# A nanobody against a beetle C-type lectin domain

The target, from a C-type lectin domain-containing protein of Callosobruchus maculatus: MKLVSIESLEKSELLVAGLTQFLGDSQSMKFWTSGKRYGNTWIWDSTGYPARYTNWGPGQPSKKGRKKTCIEAVLNITAETLKWNNMDCSVANYFICESPVHSQVHYVEP

The starting nanobody: QVQLQESGGGLVQAGGSLRLSCAGSGRTSSIIISAWFRQAPGKEREFVSSIKSSDGKTVYRDSVKGRFTIARDNAANAVYLQMNSLKPEDTAVYYCAALSRDYLVLYWGQGTQVTVSS

Structure prediction before any mutation:
Amino acid sequence: MKLVSIESLEKSELLVAGLTQFLGDSQSMKFWTSGKRYGNTWIWDSTGYPARYTNWGPGQPSKKGRKKTCIEAVLNITAETLKWNNMDCSVANYFICESPVHSQVHYVEP
Amino acid sequence: QVQLQESGGGLVQAGGSLRLSCAGSGRTSSIIISAWFRQAPGKEREFVSSIKSSDGKTVYRDSVKGRFTIARDNAANAVYLQMNSLKPEDTAVYYCAALSRDYLVLYWGQGTQVTVSS
């Protein structure tokens, strides 16, 4: 199991649609993704690929925070959006994981 | 924990039909949304369709609307993708996915190959 990566608008919308059923009365939710900053590049640790699709929130990613190297996704139920912030990886948060999707020869389930 | 297994892929002529199945096992009552994605060689995985467990609401990518139908059979713990009027550009490995409320895990199947010849 690895933290979820958000490689496309469509995967983002799937998560929104699913999570709105999960939250009940809540208006928002934040969760960790596998996104990490390496130098000037954002990489999904779960896949090893750079983030080509991005959906940063207003003013994000912040350039003022050496420790803000993890991508958190912020669900807004009313707006039906899933925008990203960079945050200190040590901050407590919900998280979403996903199973591996590679070929069965290379497949290892946690 | 949820396991997903796709089946029903194969080789088909353009204009033909296939029906994909995604059999779920384990804690399938925890699934809150199911989906189909596909990945052609050299391309990123793309969304095809989804269905909500709560109300059965469906979403389709524009290029498959009117040709593909997603359905869920709760008694069989299965999700289906009926693919009609297939085109060569529909050639891909098709993956089912399911988001579980248990620890908020997105499960993926291993994929089934669909090849549409012209």

The site combines a helical stretch of the target, Glu10 to Phe22, with the loop residues Tyr94 to His102, Met1 and Arg52. The binder's CDR1 and CDR2 face the helix, while CDR3 and the framework touch both helix and loops. Numbering is sequential along each chain and follows no antibody scheme.

All structures and effects on binding here are computed, and none is measured. Each round makes replacements in the binder and compares the result with the reference, the best design so far.

## The helix face

Round 1. Does I33E + Y107I strengthen the binder's hold on the target?

Prediction: No, binding gets much weaker. In the reference, CDR1's Ile33 rests against target Leu14, Ala17 and Gly18, and CDR3's Tyr107 against target Met1. The variant has no reliable pose, and either replacement could be responsible.

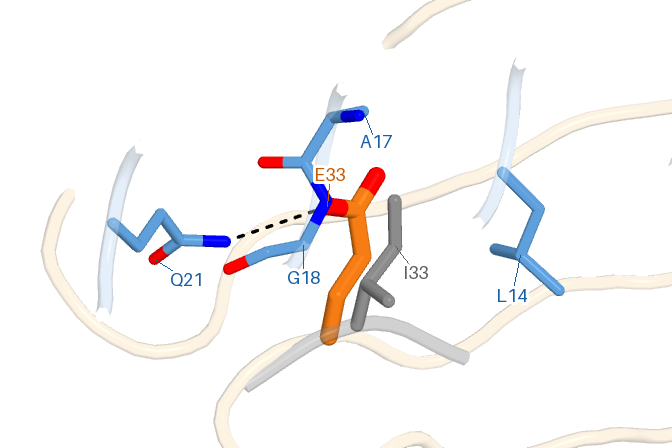
I33E near target Leu14, Ala17, Gly18 and Gln21, with the old side chain gray, the new one orange and target residues blue. Only one of the repeated predictions is pictured each time, with dashes for its possible hydrogen bonds; the description keeps to bonds found in a majority of the models.

Round 2. Is I33E alone beneficial, detrimental or neutral?

Prediction: Strongly detrimental. This replacement is enough to leave the pose uncertain, probably because it puts a charge against a nonpolar patch of helix.

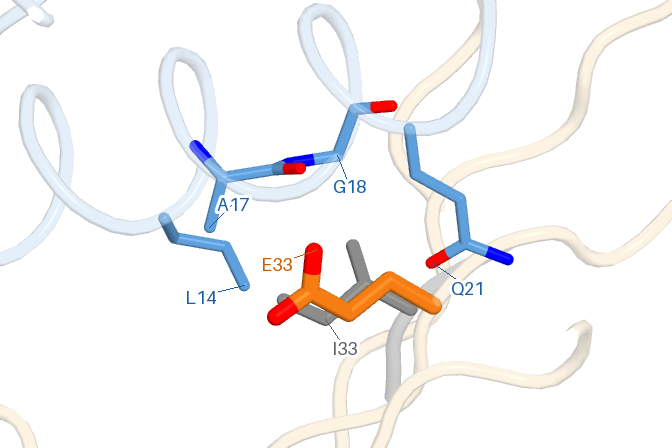
I33E near target Leu14, Ala17, Gly18 and Gln21.

Round 3. Would I32N + L99F disrupt binding?

Prediction: No, it greatly enhances binding, and this design becomes the reference. In CDR1, Asn32 keeps isoleucine's contact with target Gly18 and hydrogen-bonds to that residue's backbone, in place of a backbone bond to Gln21. In CDR3, Phe99 retains leucine's contacts with target Gly18 and Leu19 and also reaches Leu15. Glycine leaves the helix surface open, which may suit both a polar group and a flat ring, but their contributions cannot be separated.

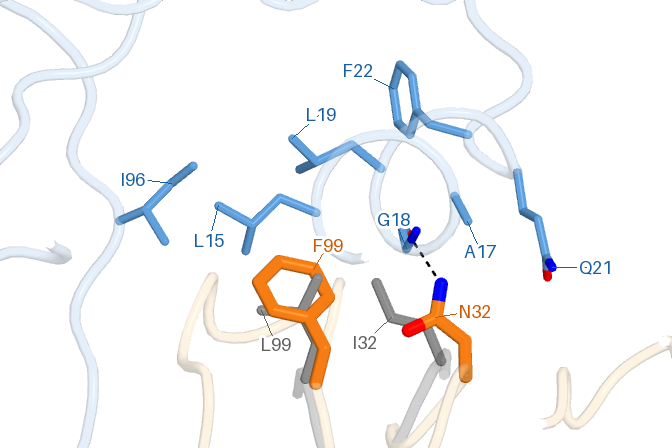
I32N + L99F near target Leu15, Gly18, Leu19 and Gln21.

## CDR3 between helix and loop

Round 4. Does R101K + L106V affect binding?

Prediction: It seems to, as binding weakens sharply. Binder Arg101 lies against target Gln21 and Phe22. Binder Leu106 touches target Glu98 and forms backbone hydrogen bonds with Cys97 and Ser99. The variant cannot be placed with confidence, so the contacts do not show which change matters.

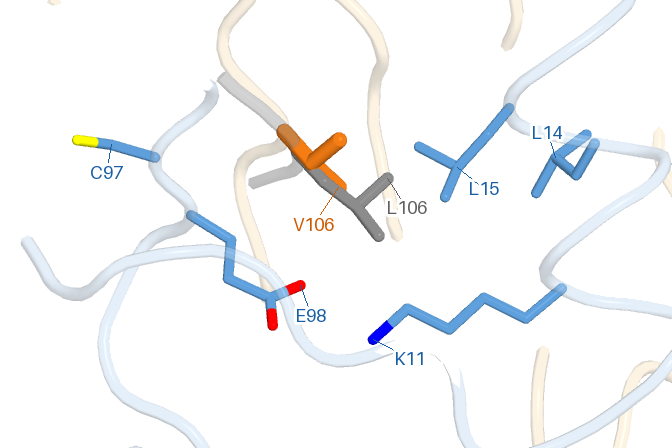
L106V near target Leu14, Leu15, Cys97 and Glu98.

Round 5. True or false: relative to the reference, L106V + Y107S would favor binding.

Prediction: False; it would strongly disfavor binding. No dependable pose emerges. Valine's recurrence casts suspicion on position 106, where early branching might strain the backbone pairing, but losing the ring that meets target Met1 could also be the cause.

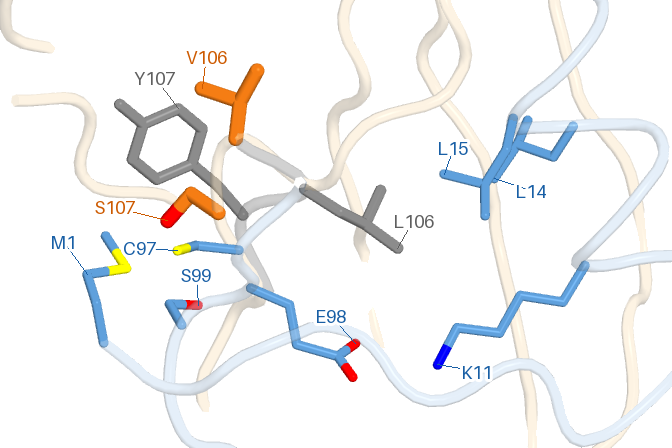
L106V + Y107S laid onto the reference pose, near target Met1, Cys97, Glu98 and Ser99.

Round 6. Does F99N strengthen the binder's hold?

Prediction: No, binding gets far weaker, with no reliable pose. A small polar amide is probably a poor substitute for the ring covering target Leu15, Gly18 and Leu19.

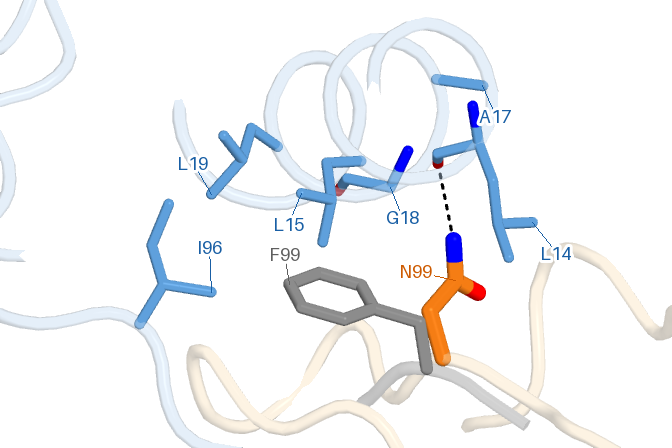
F99N near target Leu15, Gly18 and Leu19.

Round 7. Which label fits F99R: beneficial, detrimental or neutral?

Prediction: Strongly detrimental. The pose is again uncertain. Arginine is long but charged, which suggests that this leucine-lined patch needs nonpolar character as well as size.

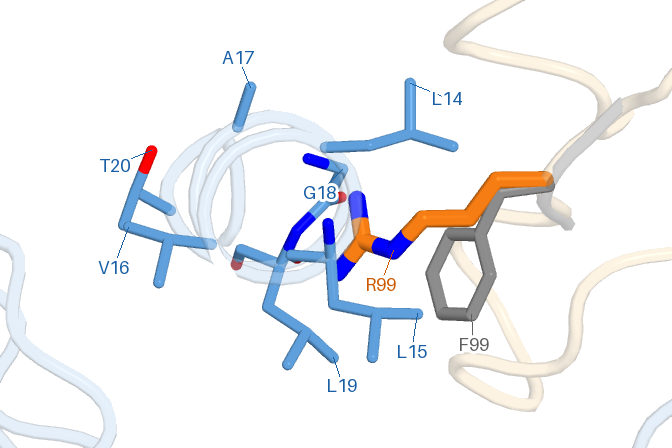
F99R laid onto the reference pose, near target Leu15, Gly18 and Leu19.

Round 8. Would F99Y + L106F disrupt binding?

Prediction: Yes, severely, and no pose is convincing. Tyrosine may bring a hydroxyl against the target's leucines, or phenylalanine may crowd the pairing with target Cys97 and Ser99. Neither is tested alone.

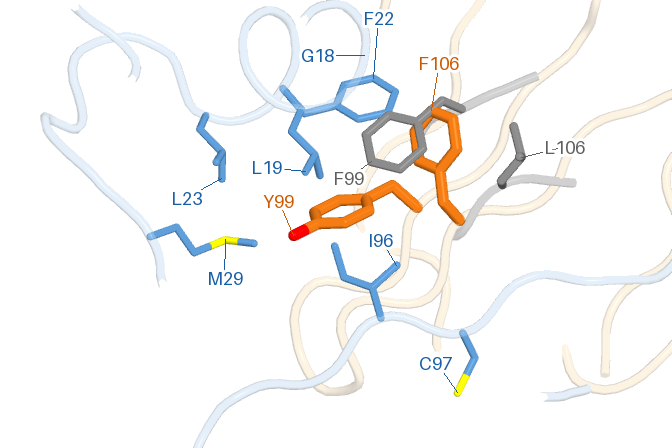
F99Y + L106F near target Gly18, Leu19, Phe22, Ile96 and Cys97.

Round 9. Does L104N + Y107F affect binding?

Prediction: It seems to, as binding weakens greatly. Binder Leu104 touches target Phe31 and makes a backbone hydrogen bond with Cys97; asparagine loses both and touches Ile96. Phe107 still meets target Met1. A polar residue in the hydrophobic surroundings of 104 is therefore the likelier cause, though unproven.

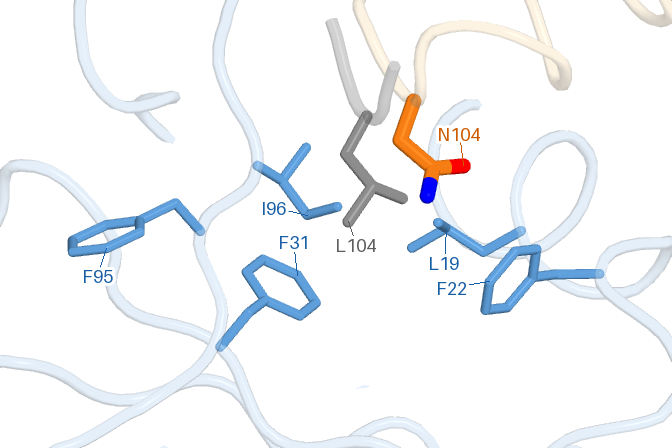
L104N near target Leu19, Phe22, Phe31 and Ile96.

Round 10. True or false: R101V would favor binding.

Prediction: True, and the variant becomes the reference. Valine keeps arginine's contact with target Phe22 and gives up Gln21, while binder Leu104 shifts from target Phe31 to Ile96. A compact nonpolar side chain may suit the Phe22 ring better than a flexible, charged one.

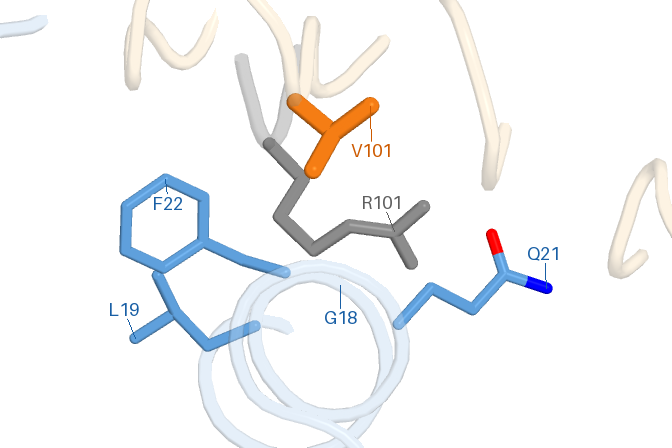
R101V near target Gln21 and Phe22.

Round 11. Does L106K strengthen the binder's hold?

Prediction: No, binding gets much weaker, and the pose is unreliable. Nearby target Glu98 might seem to invite a lysine, but target Leu14 and Leu15 are also close, so the side chain probably occupies a nonpolar space.

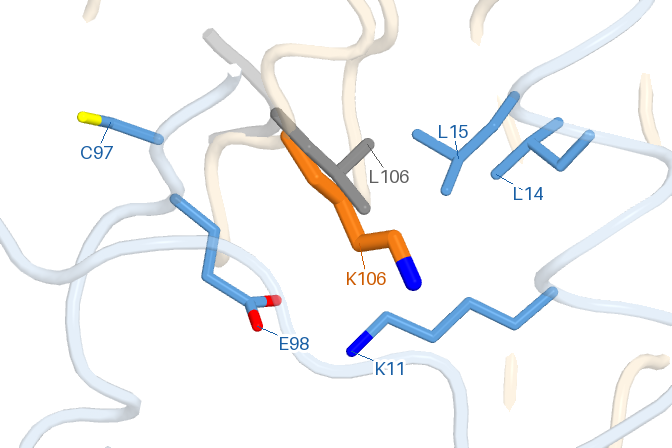
L106K laid onto the reference pose, near target Lys11, Leu14, Leu15 and Glu98.

Round 12. Is V105T beneficial, detrimental or neutral?

Prediction: Neutral, so valine stays. Threonine preserves the contacts with target Met1 and Cys97 and adds Glu98, and binder Leu106 now touches target Leu14. The similar branched shape may be all this position needs.

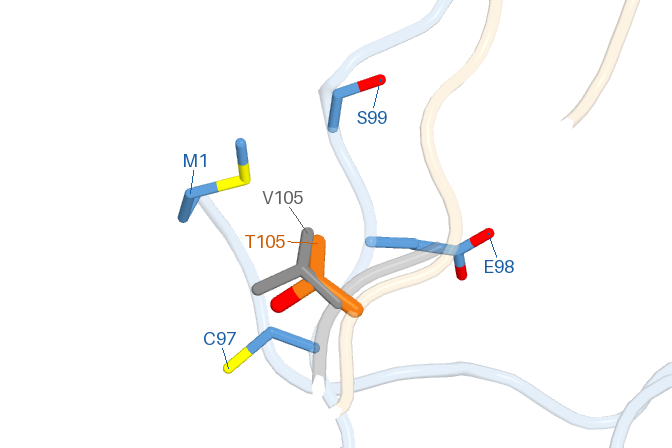
V105T near target Met1, Cys97 and Glu98.

## CDR1, CDR2 and the CDR3 flank

Round 13. Would S50L + Y107W disrupt binding?

Prediction: Yes, binding is weakened. CDR2's position 50 only grazes target Leu14 with either residue, and Trp107 keeps the Met1 contact. Elsewhere, binder Ile33 and Phe99 gain contacts, but Ala35 loses target Leu14 and Leu104 loses target Phe22. These mixed shifts offer no clear explanation.

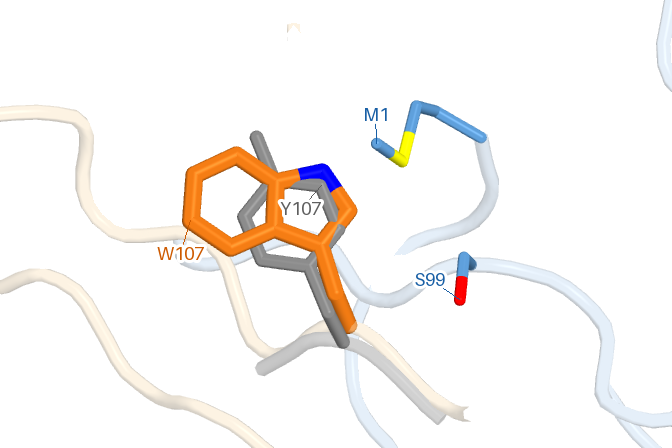
Y107W near target Met1 and Ser99.

Round 14. Does N32S + S54E affect binding?

Prediction: It seems to, as binding improves, making this the reference. Ser32 keeps the hydrogen bond to the target's Gly18 backbone and rests against Gln21, to which asparagine was hydrogen-bonded. CDR2's Glu54 just brushes Gln21, where serine made no lasting contact. Binder Ile33 gains target Gly18, and Phe99 gains target Ile96. The smaller Ser32 may allow a closer fit, but neither replacement is isolated.

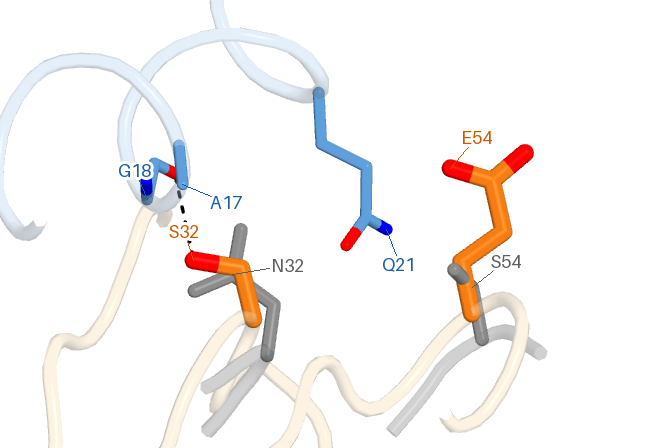
N32S + S54E near target Ala17, Gly18 and Gln21.

Round 15. True or false: Y107W alone would favor binding.

Prediction: False; binding would be essentially unaffected, so tyrosine stays. Tryptophan keeps target Met1 and adds Ser99. This points to S50L as the liability in round 13, although the reference has since changed.

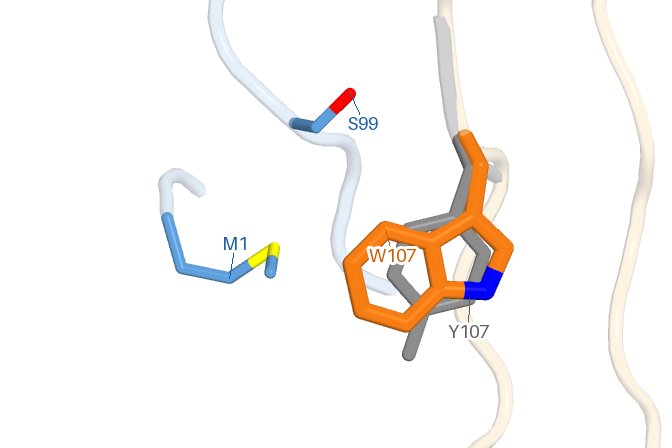
Y107W near target Met1 and Ser99.

Round 16. Does L104P + Y107V strengthen the binder's hold?

Prediction: No, binding gets far weaker. Pro104 keeps target Ile96 and gains Leu19, but loses Phe22 and the backbone bond with Cys97. Val107 leaves target Met1 and scarcely reaches Ser99, while binder Ser32 and Ile33 no longer pack against target Gly18. Proline's rigid backbone and valine's short reach could both contribute.

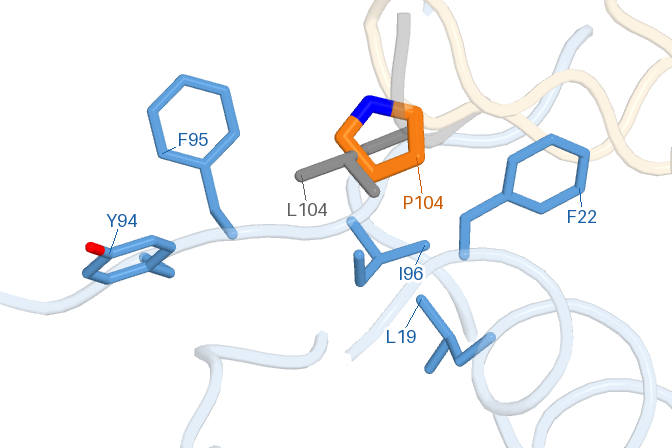
L104P near target Leu19, Phe22 and Ile96.

Round 17. Which label fits Y107G: beneficial, detrimental or neutral?

Prediction: Strongly detrimental. Glycine loses target Met1, makes no stable contact of its own, and the binder adopts a different pose. The ring may help seat CDR3, or glycine may make the backbone too flexible.

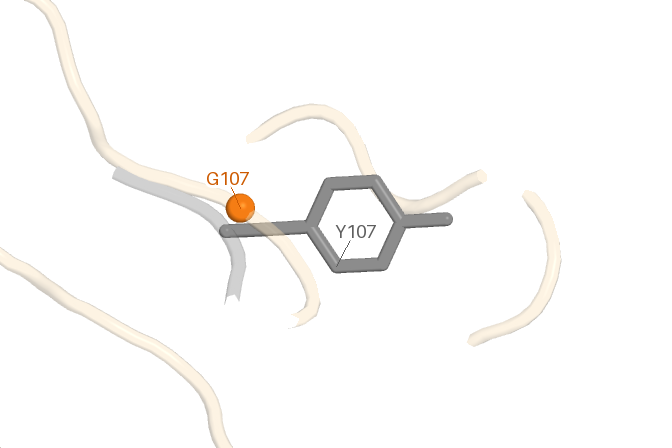
Y107G with the old binder laid onto the new pose, and no target residue close enough to be drawn.

## What the target wants

The best design comes from round 14 and carries I32S + S54E + L99F + R101V. It is predicted to bind far better than the start, with a confidently modelled interface.

Its sequence: QVQLQESGGGLVQAGGSLRLSCAGSGRTSSISISAWFRQAPGKEREFVSSIKSEDGKTVYRDSVKGRFTIARDNAANAVYLQMNSLKPEDTAVYYCAAFSVDYLVLYWGQGTQVTVSS

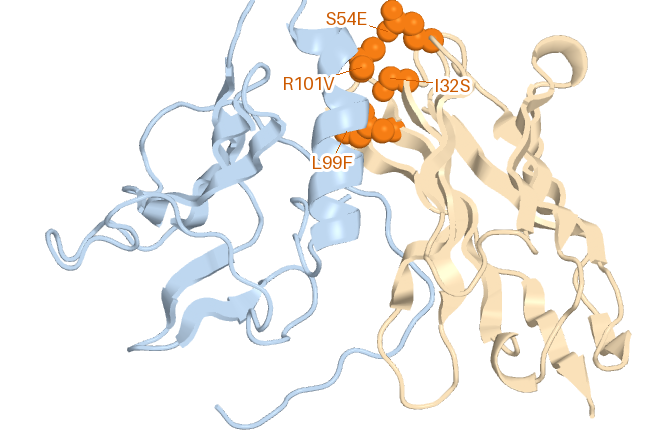
The final complex, with the target pale blue, the binder pale orange and side chains that differ from the start as orange spheres.

Along the helix, the predictions favor nonpolar binder residues: Ile33 against target Leu14 and Gly18, Phe99 across Leu15, Gly18, Leu19 and Ile96, and Val101 against Phe22. Binder position 32 appears to suit a small polar residue that hydrogen-bonds to the Gly18 backbone. The value of Glu54 by itself is unknown.

Along the loop, they favor keeping binder Leu104 and Leu106, whose backbones pair with target Cys97 and Ser99. Position 105 accepts valine or threonine, and 107 accepts tyrosine or tryptophan against target Met1. The untested framework adds modelled support, including Phe37 on target Leu14, a salt bridge from Glu44 to target Arg52, and Trp108 hydrogen-bonded to target Glu98 and Ser99.

The predictions argue against glutamate at binder position 33, asparagine or arginine at 99, lysine at 106 and glycine at 107. Asparagine or proline at 104, valine or phenylalanine at 106 and leucine at 50 are also suspect, though each appears only alongside another replacement.